Side-chain preferences of a minibinder against bacilliredoxin BC_4151

A phenylalanine near the N terminus of the target, bacilliredoxin BC_4151, meets two helices of the starting 80-residue minibinder at once. From the hydrophobic helix that bears it, the site extends across a valine and cysteine loop to a region with lysine and arginine side chains. All structures and effects described here are computed, and none rests on a binding measurement.

Target sequence: MINFNFFMNDVVRQAREEIVSAGYTELTTPEAVEEAFKRNGTTLVMVNSVCGCAGGIARPAAAHSVHYDKRPNHLVTVFAGQDKEATARAREYFEGYPPSSPSFALLKDGKIVTMVERHEIEGHEPMQVIAKLQSYFEENCEEL

Starting binder sequence: SLRYYREWAERQEKVFDYIIPRLSGEERKSLEEVKNQFLDLKSKVDGMDEDSLTADDEDQLEFKASMFSLALEAFYKLLQ

Predicted structure:
């Protein structure tokens, strides 16, 4: 590894590509966050990060959890540490929860229902995080 | 918390100091340059005040800390 800036940019690029390939729409501005969060139905917000537990656990769980009959209507993501204004705007909707990344927030009609916070991701297996997400989908989402 | 990052930085500095002398040529020079950037971050963390730390500040710390940790992992694999 000769160029650290290239390394860092490549890590970020891969993290974005992975979550977008899993079907999540990137929200890179606060206006995009506001537009996304006004939508009716359920929205799963993946708070992306470059940390090891994001790559090893959270992004795999994001990709696989949505292969379930009951699932969110909308899949979106903000990138903590990269898209700072969008992330800050999204966190204003996560009332009652401290900032957490990586994380998942489930909204229903623009209101926070629950989160899967970093401490529930780090140190756990991807299948445990998938199961937790799917239990929330079962409770809050419609069959699609 | 700042304590987590200060303790992280102390541990990571030891990892740099373990790997660098075991590398040679361009790889060693590259990691020495990365270590200089890491030391800048360590110095900034030492000067930070917990009371004024924002969520964005923590996101930026986590981003940079993760990048240094990933870089060290990559360089460590060169020793295998």
């Amino acid at each position: 590894m000769i160029n650290f800036n290239f390394f860092m940019n490549d890590v970020v690029r891969q993290a974005r590509e992975e979550i977008v390939s899993a079907g999540y729409t990137e929200l890179t501005t606060p206006e995009a966050v506001e537009e996304a969060f006004k939508r009716n139905g359920t929205t799963l917000v993946m708070v992306n990060s470059v940390c090891g537990c994001a790559g090893g656990i959270a992004r795999p769980a994001a990709a696989h959890s949505v292969h379930y009959d009951k699932r969110p209507n909308h899949l979106v993501t903000v990138f903590a540490g990269q898209d700072k204004e969008a992330t800050a705007r999204a966190r204003e909707y996560f009332e009652g929860y401290p900032p957490s990344s990586p994380s998942f927030a489930l909204l229903k009609d623009g209101k926070i229902v629950t989160m899967v916070e970093r401490h529930e991701i780090e140190g756990h297996e991807p299948m445990q995080v998938i199961a937790k997400l799917q239990s929330y989908f079962e409770e809050n989402c419609e069959e699609l | 918390s700042l304590r987590y990052y200060r303790e992280w930085a102390e541990r990571q500095e030891k990892v740099f100091d373990y790997i660098i002398p075991r590398l040679s040529g361009e790889e060693r020079k590259s990691l020495e340059e990365v270590k200089n950037q890491f030391l800048d971050l360590k110095s900034k963390v030492d000067g930070m005040d917990e009371d004024s730390l924002t969520a964005d500040d923590e996101d930026q710390l986590e981003f940079k800390a993760s990048m240094f940790s990933l870089a060290l992992e990559a360089f460590y694999k060169l020793l295998q």

Binder helix 3 supplies most of the interface, with help from helix 2. Each trial introduces mutations into the template, meaning the best binder so far, and is judged against it.

Trial 1. The pair p.Met67Thr and p.Phe68Asp is predicted to be strongly deleterious. In the template, both binder residues touch target Phe4, and the methionine also reaches target Met8, Val11 and Val50. The variant has no reliable docked arrangement, plausibly because a short polar side chain and a carboxylate cover this hydrophobic patch poorly.

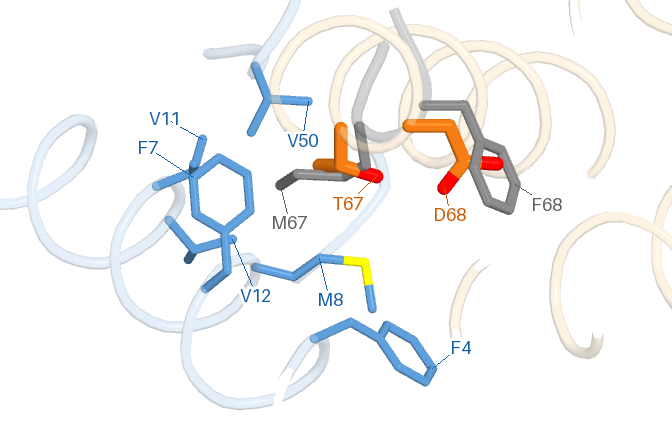
Mutations p.Met67Thr and p.Phe68Asp, with old side chains in gray, new ones in orange and target residues, including Phe4, Met8, Val11 and Val50, in blue. Throughout, dashed lines are the polar contacts of just the one model drawn; only those that persist from model to model count as bonds in the text.

Trial 2. Together, p.Ser30Glu and p.Ala71Val are expected to hurt. Binder Ser30 grazes target Met1 and Ile2, whereas the glutamate lies against target Asn3. Binder position 71 contacts target Phe4 and Phe7 with either side chain. These contacts do not explain the decline, and the template is kept.

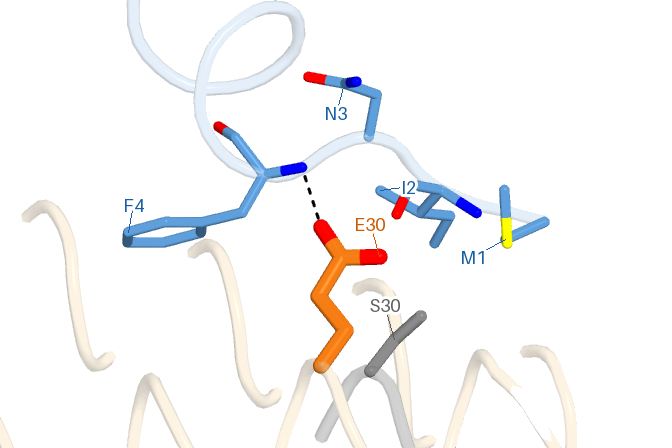
Mutation p.Ser30Glu beside target Met1, Ile2, Asn3 and Phe4.

Trial 3. Combining p.Asp59Asn with p.Phe63Asn is expected to hurt greatly. Binder Asp59 normally forms a salt bridge with target Arg91, while binder Phe63 rests on target Val12, Val50 and Gln82. The variant cannot be placed with confidence. Losing the charge, the ring or both could be responsible.

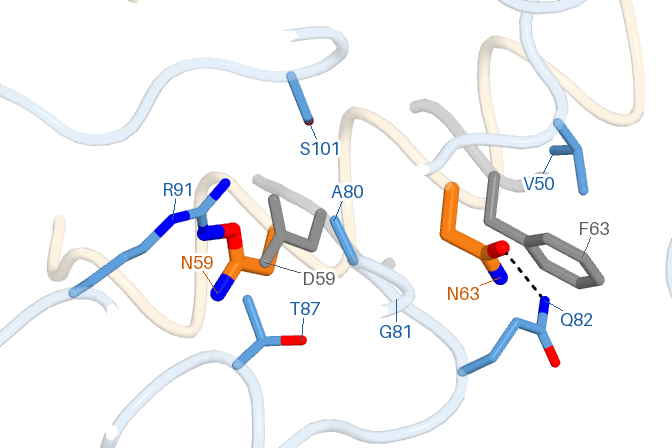
Mutations p.Phe63Asn and p.Asp59Asn with target Val50, Ala80, Gln82 and Arg91.

Trial 4. For p.Val34Trp with p.Glu62Trp, the predicted effect is strongly deleterious. Binder Val34 touches target Phe4 in the template, and binder Glu62 pairs with target Arg118. The tryptophans add bulk and remove an acid, but the modelled complex is too uncertain to show which matters.

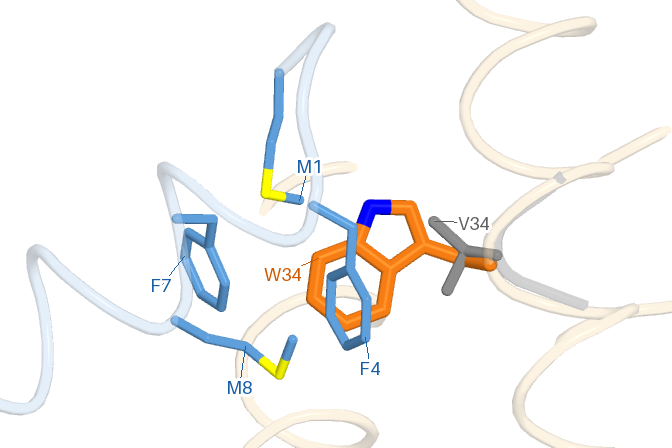
Mutation p.Val34Trp, overlaid on the template's pose, near target Phe4, Phe7 and Met8.

Trial 5. Mutations p.Asp59Ala and p.Ala71Met are expected to hurt severely. Alanine cannot maintain the salt bridge to target Arg91, and methionine may crowd target Phe4 and Phe7, where a small side chain sat before. No dependable binding geometry emerges, and the starting design remains the template.

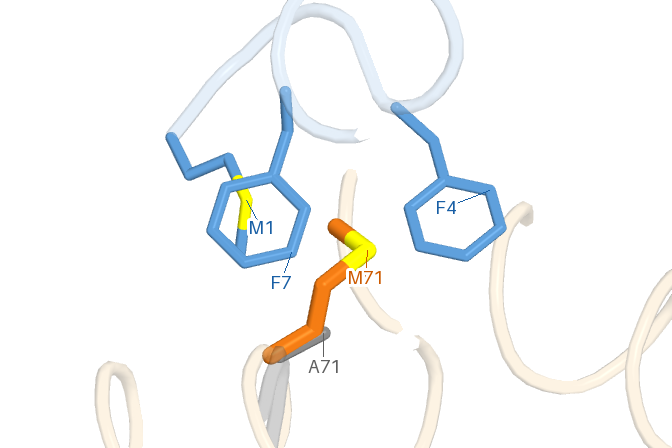
Mutation p.Ala71Met, superimposed on the template's pose, with target Met1, Phe4 and Phe7.

Trial 6. The pair p.Glu62Asp and p.Lys64Tyr is predicted to be beneficial, and both enter the template. The shorter acid retains the salt bridge to target Arg118. Binder Lys64 has no persistent partner on the target, whereas the tyrosine lies against target Met8. Aromatic rings suit methionine, so this added contact is a plausible source of the gain, although the two mutations are not separated.

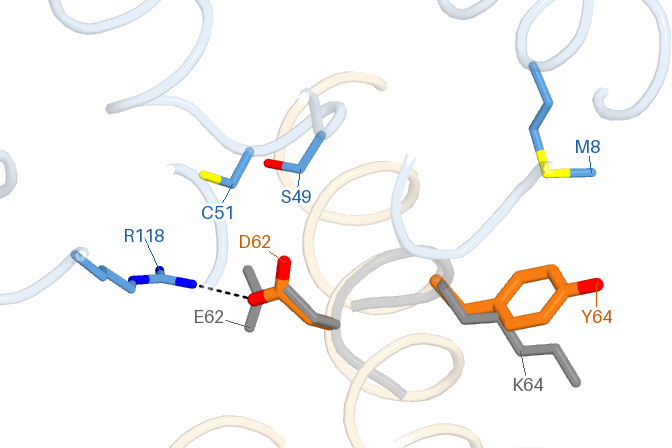
Mutations p.Glu62Asp and p.Lys64Tyr with target Met8, Ser49, Cys51 and Arg118.

Trial 7. Introducing p.Asp56Leu and p.Ala71Val is expected to hurt greatly. The valine adds target Phe4 to the Phe7 contact that alanine makes in this template, and binder Phe63 gains target Met8. Leucine still touches target Lys84 but offers it no opposite charge, a loss that may outweigh the extra packing.

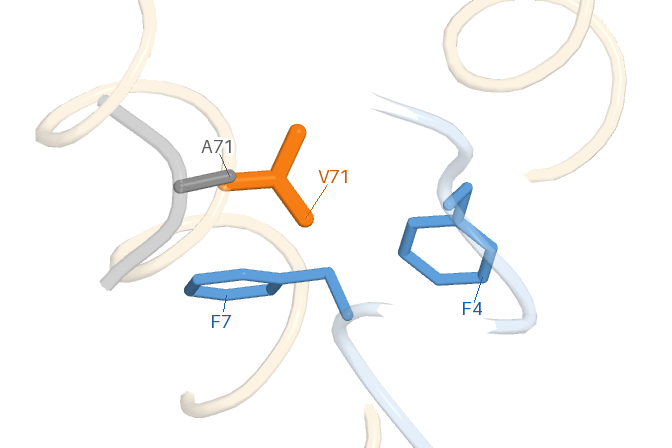
Mutation p.Ala71Val beside target Phe4 and Phe7.

Trial 8. With p.Gln37Ile and p.Asp62Ala, the prediction is strongly deleterious. Isoleucine turns a glancing contact with target Phe4 into a fuller one. However, alanine gives up the salt bridge to target Arg118, and binder Phe63 loses target Gln82. The missing acid is the likelier cause, consistent with trial 4.

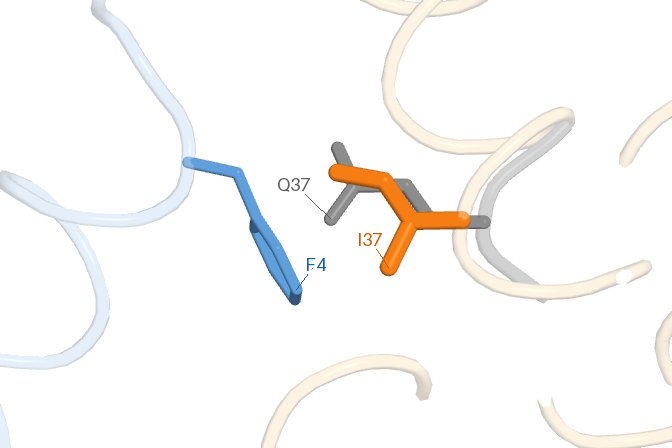
Mutation p.Gln37Ile next to target Phe4.

Trial 9. Mutations p.Glu27Ala and p.Leu41Tyr are expected to help, and both are carried forward. Neither helix 2 position contacts the target consistently, before or after. An effect on the binder's own fold or charge is possible, but the contacts offer no explanation.

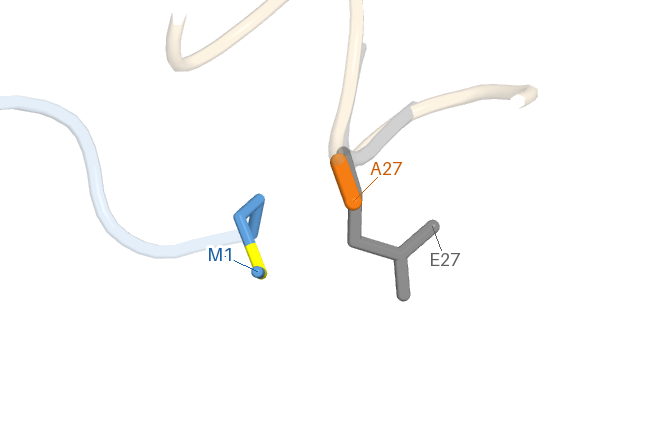
Mutation p.Glu27Ala shown with target Met1.

Trial 10. The combination of p.Ala55Met and p.Met67Glu is predicted to be highly deleterious. Binder Ala55 sits against target Pro99 in the template, and binder Met67 lies among target Phe4, Met8, Val11 and Val50. The variant's placement is unreliable. Burying a charge among these hydrophobic residues is probably costly, echoing trial 1, though bulk near the proline may contribute.

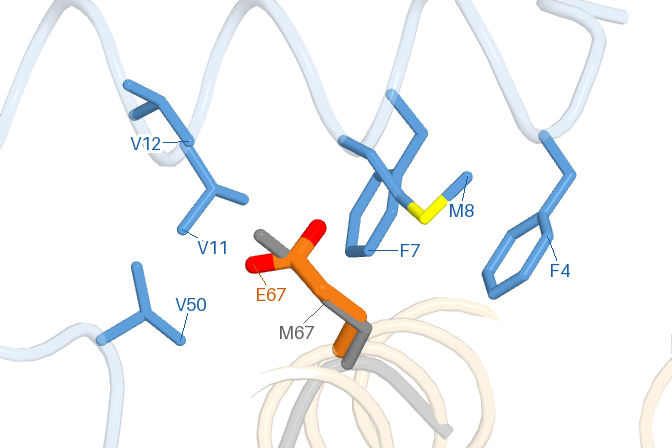
Mutation p.Met67Glu, overlaid on the template's pose, among target Phe4, Met8, Val11 and Val50.

Trial 11. Together, p.Glu26Gln and p.Val34Trp are predicted to be about neutral, so the template stands. Glutamine firms up a marginal contact with target Met1. Where valine touches only target Phe4, tryptophan also reaches target Ile2, Asn3 and Phe7 and hydrogen bonds to the Ile2 backbone, without evident net gain. Its tolerance here suggests that p.Glu62Trp is the larger problem in trial 4, although the templates differ.

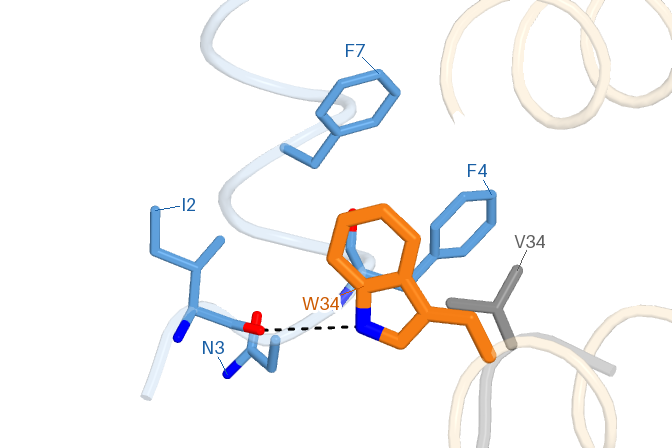
Mutation p.Val34Trp with target Ile2, Asn3, Phe4 and Phe7.

Trial 12. Mutations p.Ala27Leu and p.Ser30Asn are expected to make little difference and are not retained. Binder position 27 still lacks a steady target contact. Asparagine hydrogen bonds to the backbone of target Met1, which serine only brushes. A bond to a potentially mobile chain end may be worth little.

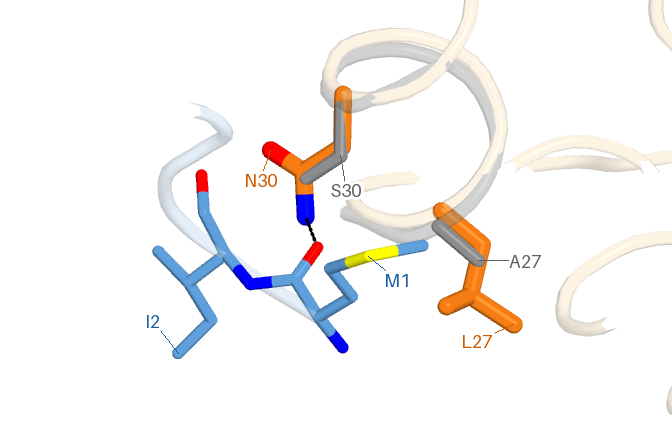
Mutations p.Ser30Asn and p.Ala27Leu with target Met1 and Ile2.

Trial 13. Pairing p.Ala27Glu with p.Ser66Val is predicted to be deleterious. The restored glutamate makes no lasting target contact, and valine keeps serine's contacts with target Val50 and Cys51. Elsewhere, binder Asp62 loses its salt bridge to target Arg118, and binder Ala71 loses target Phe7. The branched valine may disturb how helix 3 sits, though partly undoing trial 9 could also matter.

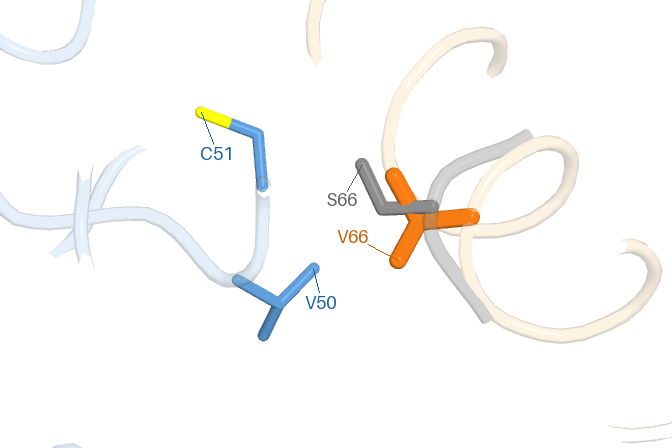
Mutation p.Ser66Val beside target Val50 and Cys51.

Trial 14. The pair p.Trp8Arg and p.Ala71Val is expected to help, and both join the template. Binder position 8, in helix 1, has no stable target contact with either residue. Valine touches target Phe4 as well as Phe7, which may improve the fit. Since the same valine accompanies declines in trials 2 and 7, either its partners there mask a benefit or the arginine supplies the gain here.

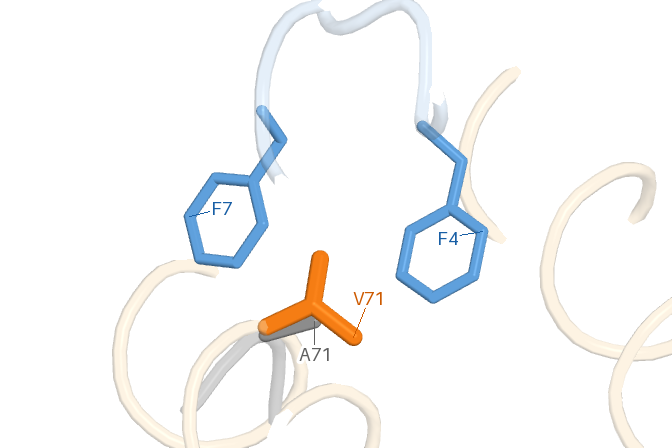
Mutation p.Ala71Val with the rings of target Phe4 and Phe7.

Trial 15. For p.Asp59Asn with p.Phe75Ile, a strongly deleterious effect is predicted. In the template, binder Asp59 touches target Ala80 and pairs with target Arg91, while binder Phe75 rests on target Ile2. The variant yields no convincing complex. As in trials 3 and 5, loss of the position 59 charge is suspected, though it is not tested alone.

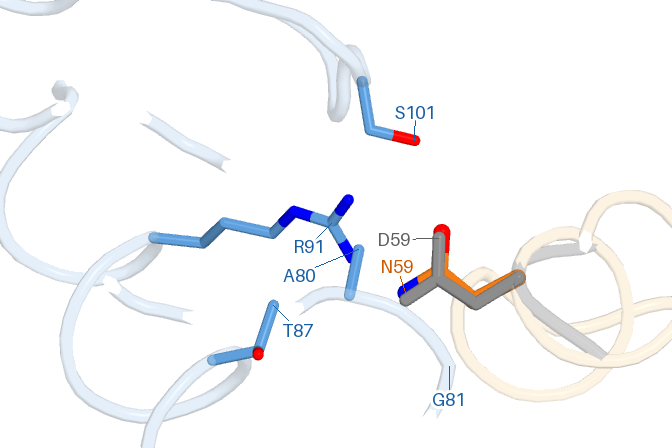
Mutation p.Asp59Asn, superimposed on the template's pose, near target Ala80, Thr87 and Arg91.

Trial 16. Mutations p.Asp62Glu and p.Ser66Asp are expected to hurt severely. The salt bridge to target Arg118 and the contacts with target Val50 and Cys51 persist, but binder Asp59 loses target Ala80. Because the starting design accommodates glutamate at position 62, suspicion falls on the new charge at binder position 66, pressed against largely nonpolar side chains.

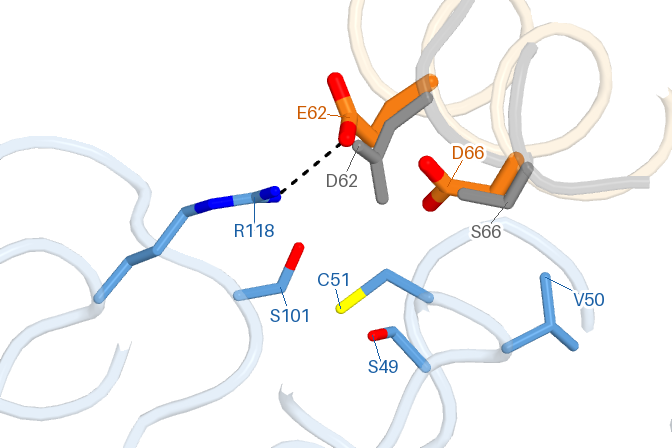
Mutations p.Ser66Asp and p.Asp62Glu with target Val50, Cys51 and Arg118.

Trial 17. Together, p.Tyr64Pro and p.Phe75Ser are predicted to be strongly deleterious. Proline forfeits the contact with target Met8, and serine meets target Phe4 instead of Ile2. The binder shifts, separating its Gln37, Asp56 and Asp59 from target Phe4, Lys84 and Ala80, respectively. Proline probably distorts helix 3, and losing the aromatic rings may add to the damage.

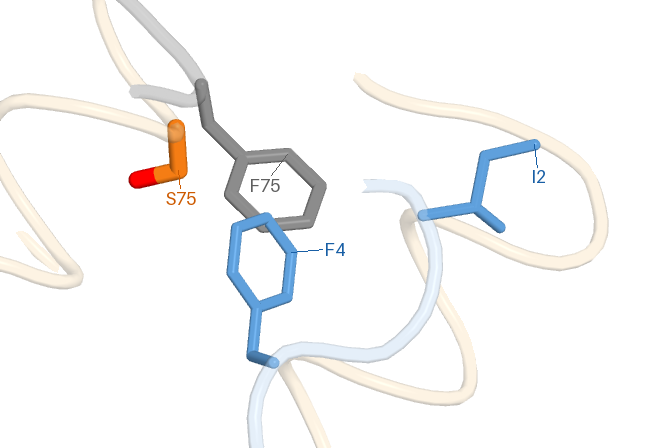
Mutation p.Phe75Ser with target Ile2 and Phe4.

The best design overall comes from trial 14 and carries p.Trp8Arg, p.Glu27Ala, p.Leu41Tyr, p.Glu62Asp, p.Lys64Tyr and p.Ala71Val. It is predicted to be far better than the start, and its interface is modelled with confidence.

Final binder sequence: SLRYYRERAERQEKVFDYIIPRLSGEARKSLEEVKNQFLDYKSKVDGMDEDSLTADDEDQLDFYASMFSLVLEAFYKLLQ

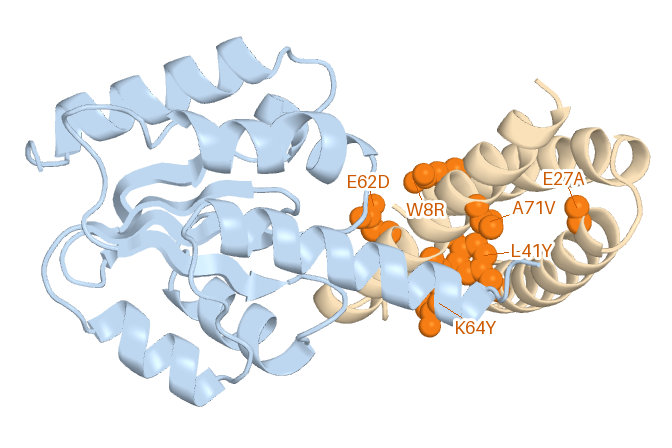
The final complex, with the target in pale blue, the binder in pale orange and side chains that differ from the start as orange spheres.

The predictions favor an intact binder helix 3 that presents acids first and hydrophobic side chains further along. Binder Asp56, Asp59 and Asp62 complement target Lys84, Arg91 and Arg118. Binder Phe63, Tyr64, Met67, Phe68, Leu70, a compact residue at 71 and Phe75 cover the target's N-terminal region and Val50, while a small, uncharged serine at 66 suits the loop holding target Cys51. Extra contacts from helix 2 to the target's first residues bring no clear predicted benefit. Within the limits of paired mutations, the predictions disfavor removing the acids, placing polar or charged groups on the hydrophobic patch, enlarging position 66 and introducing proline into helix 3.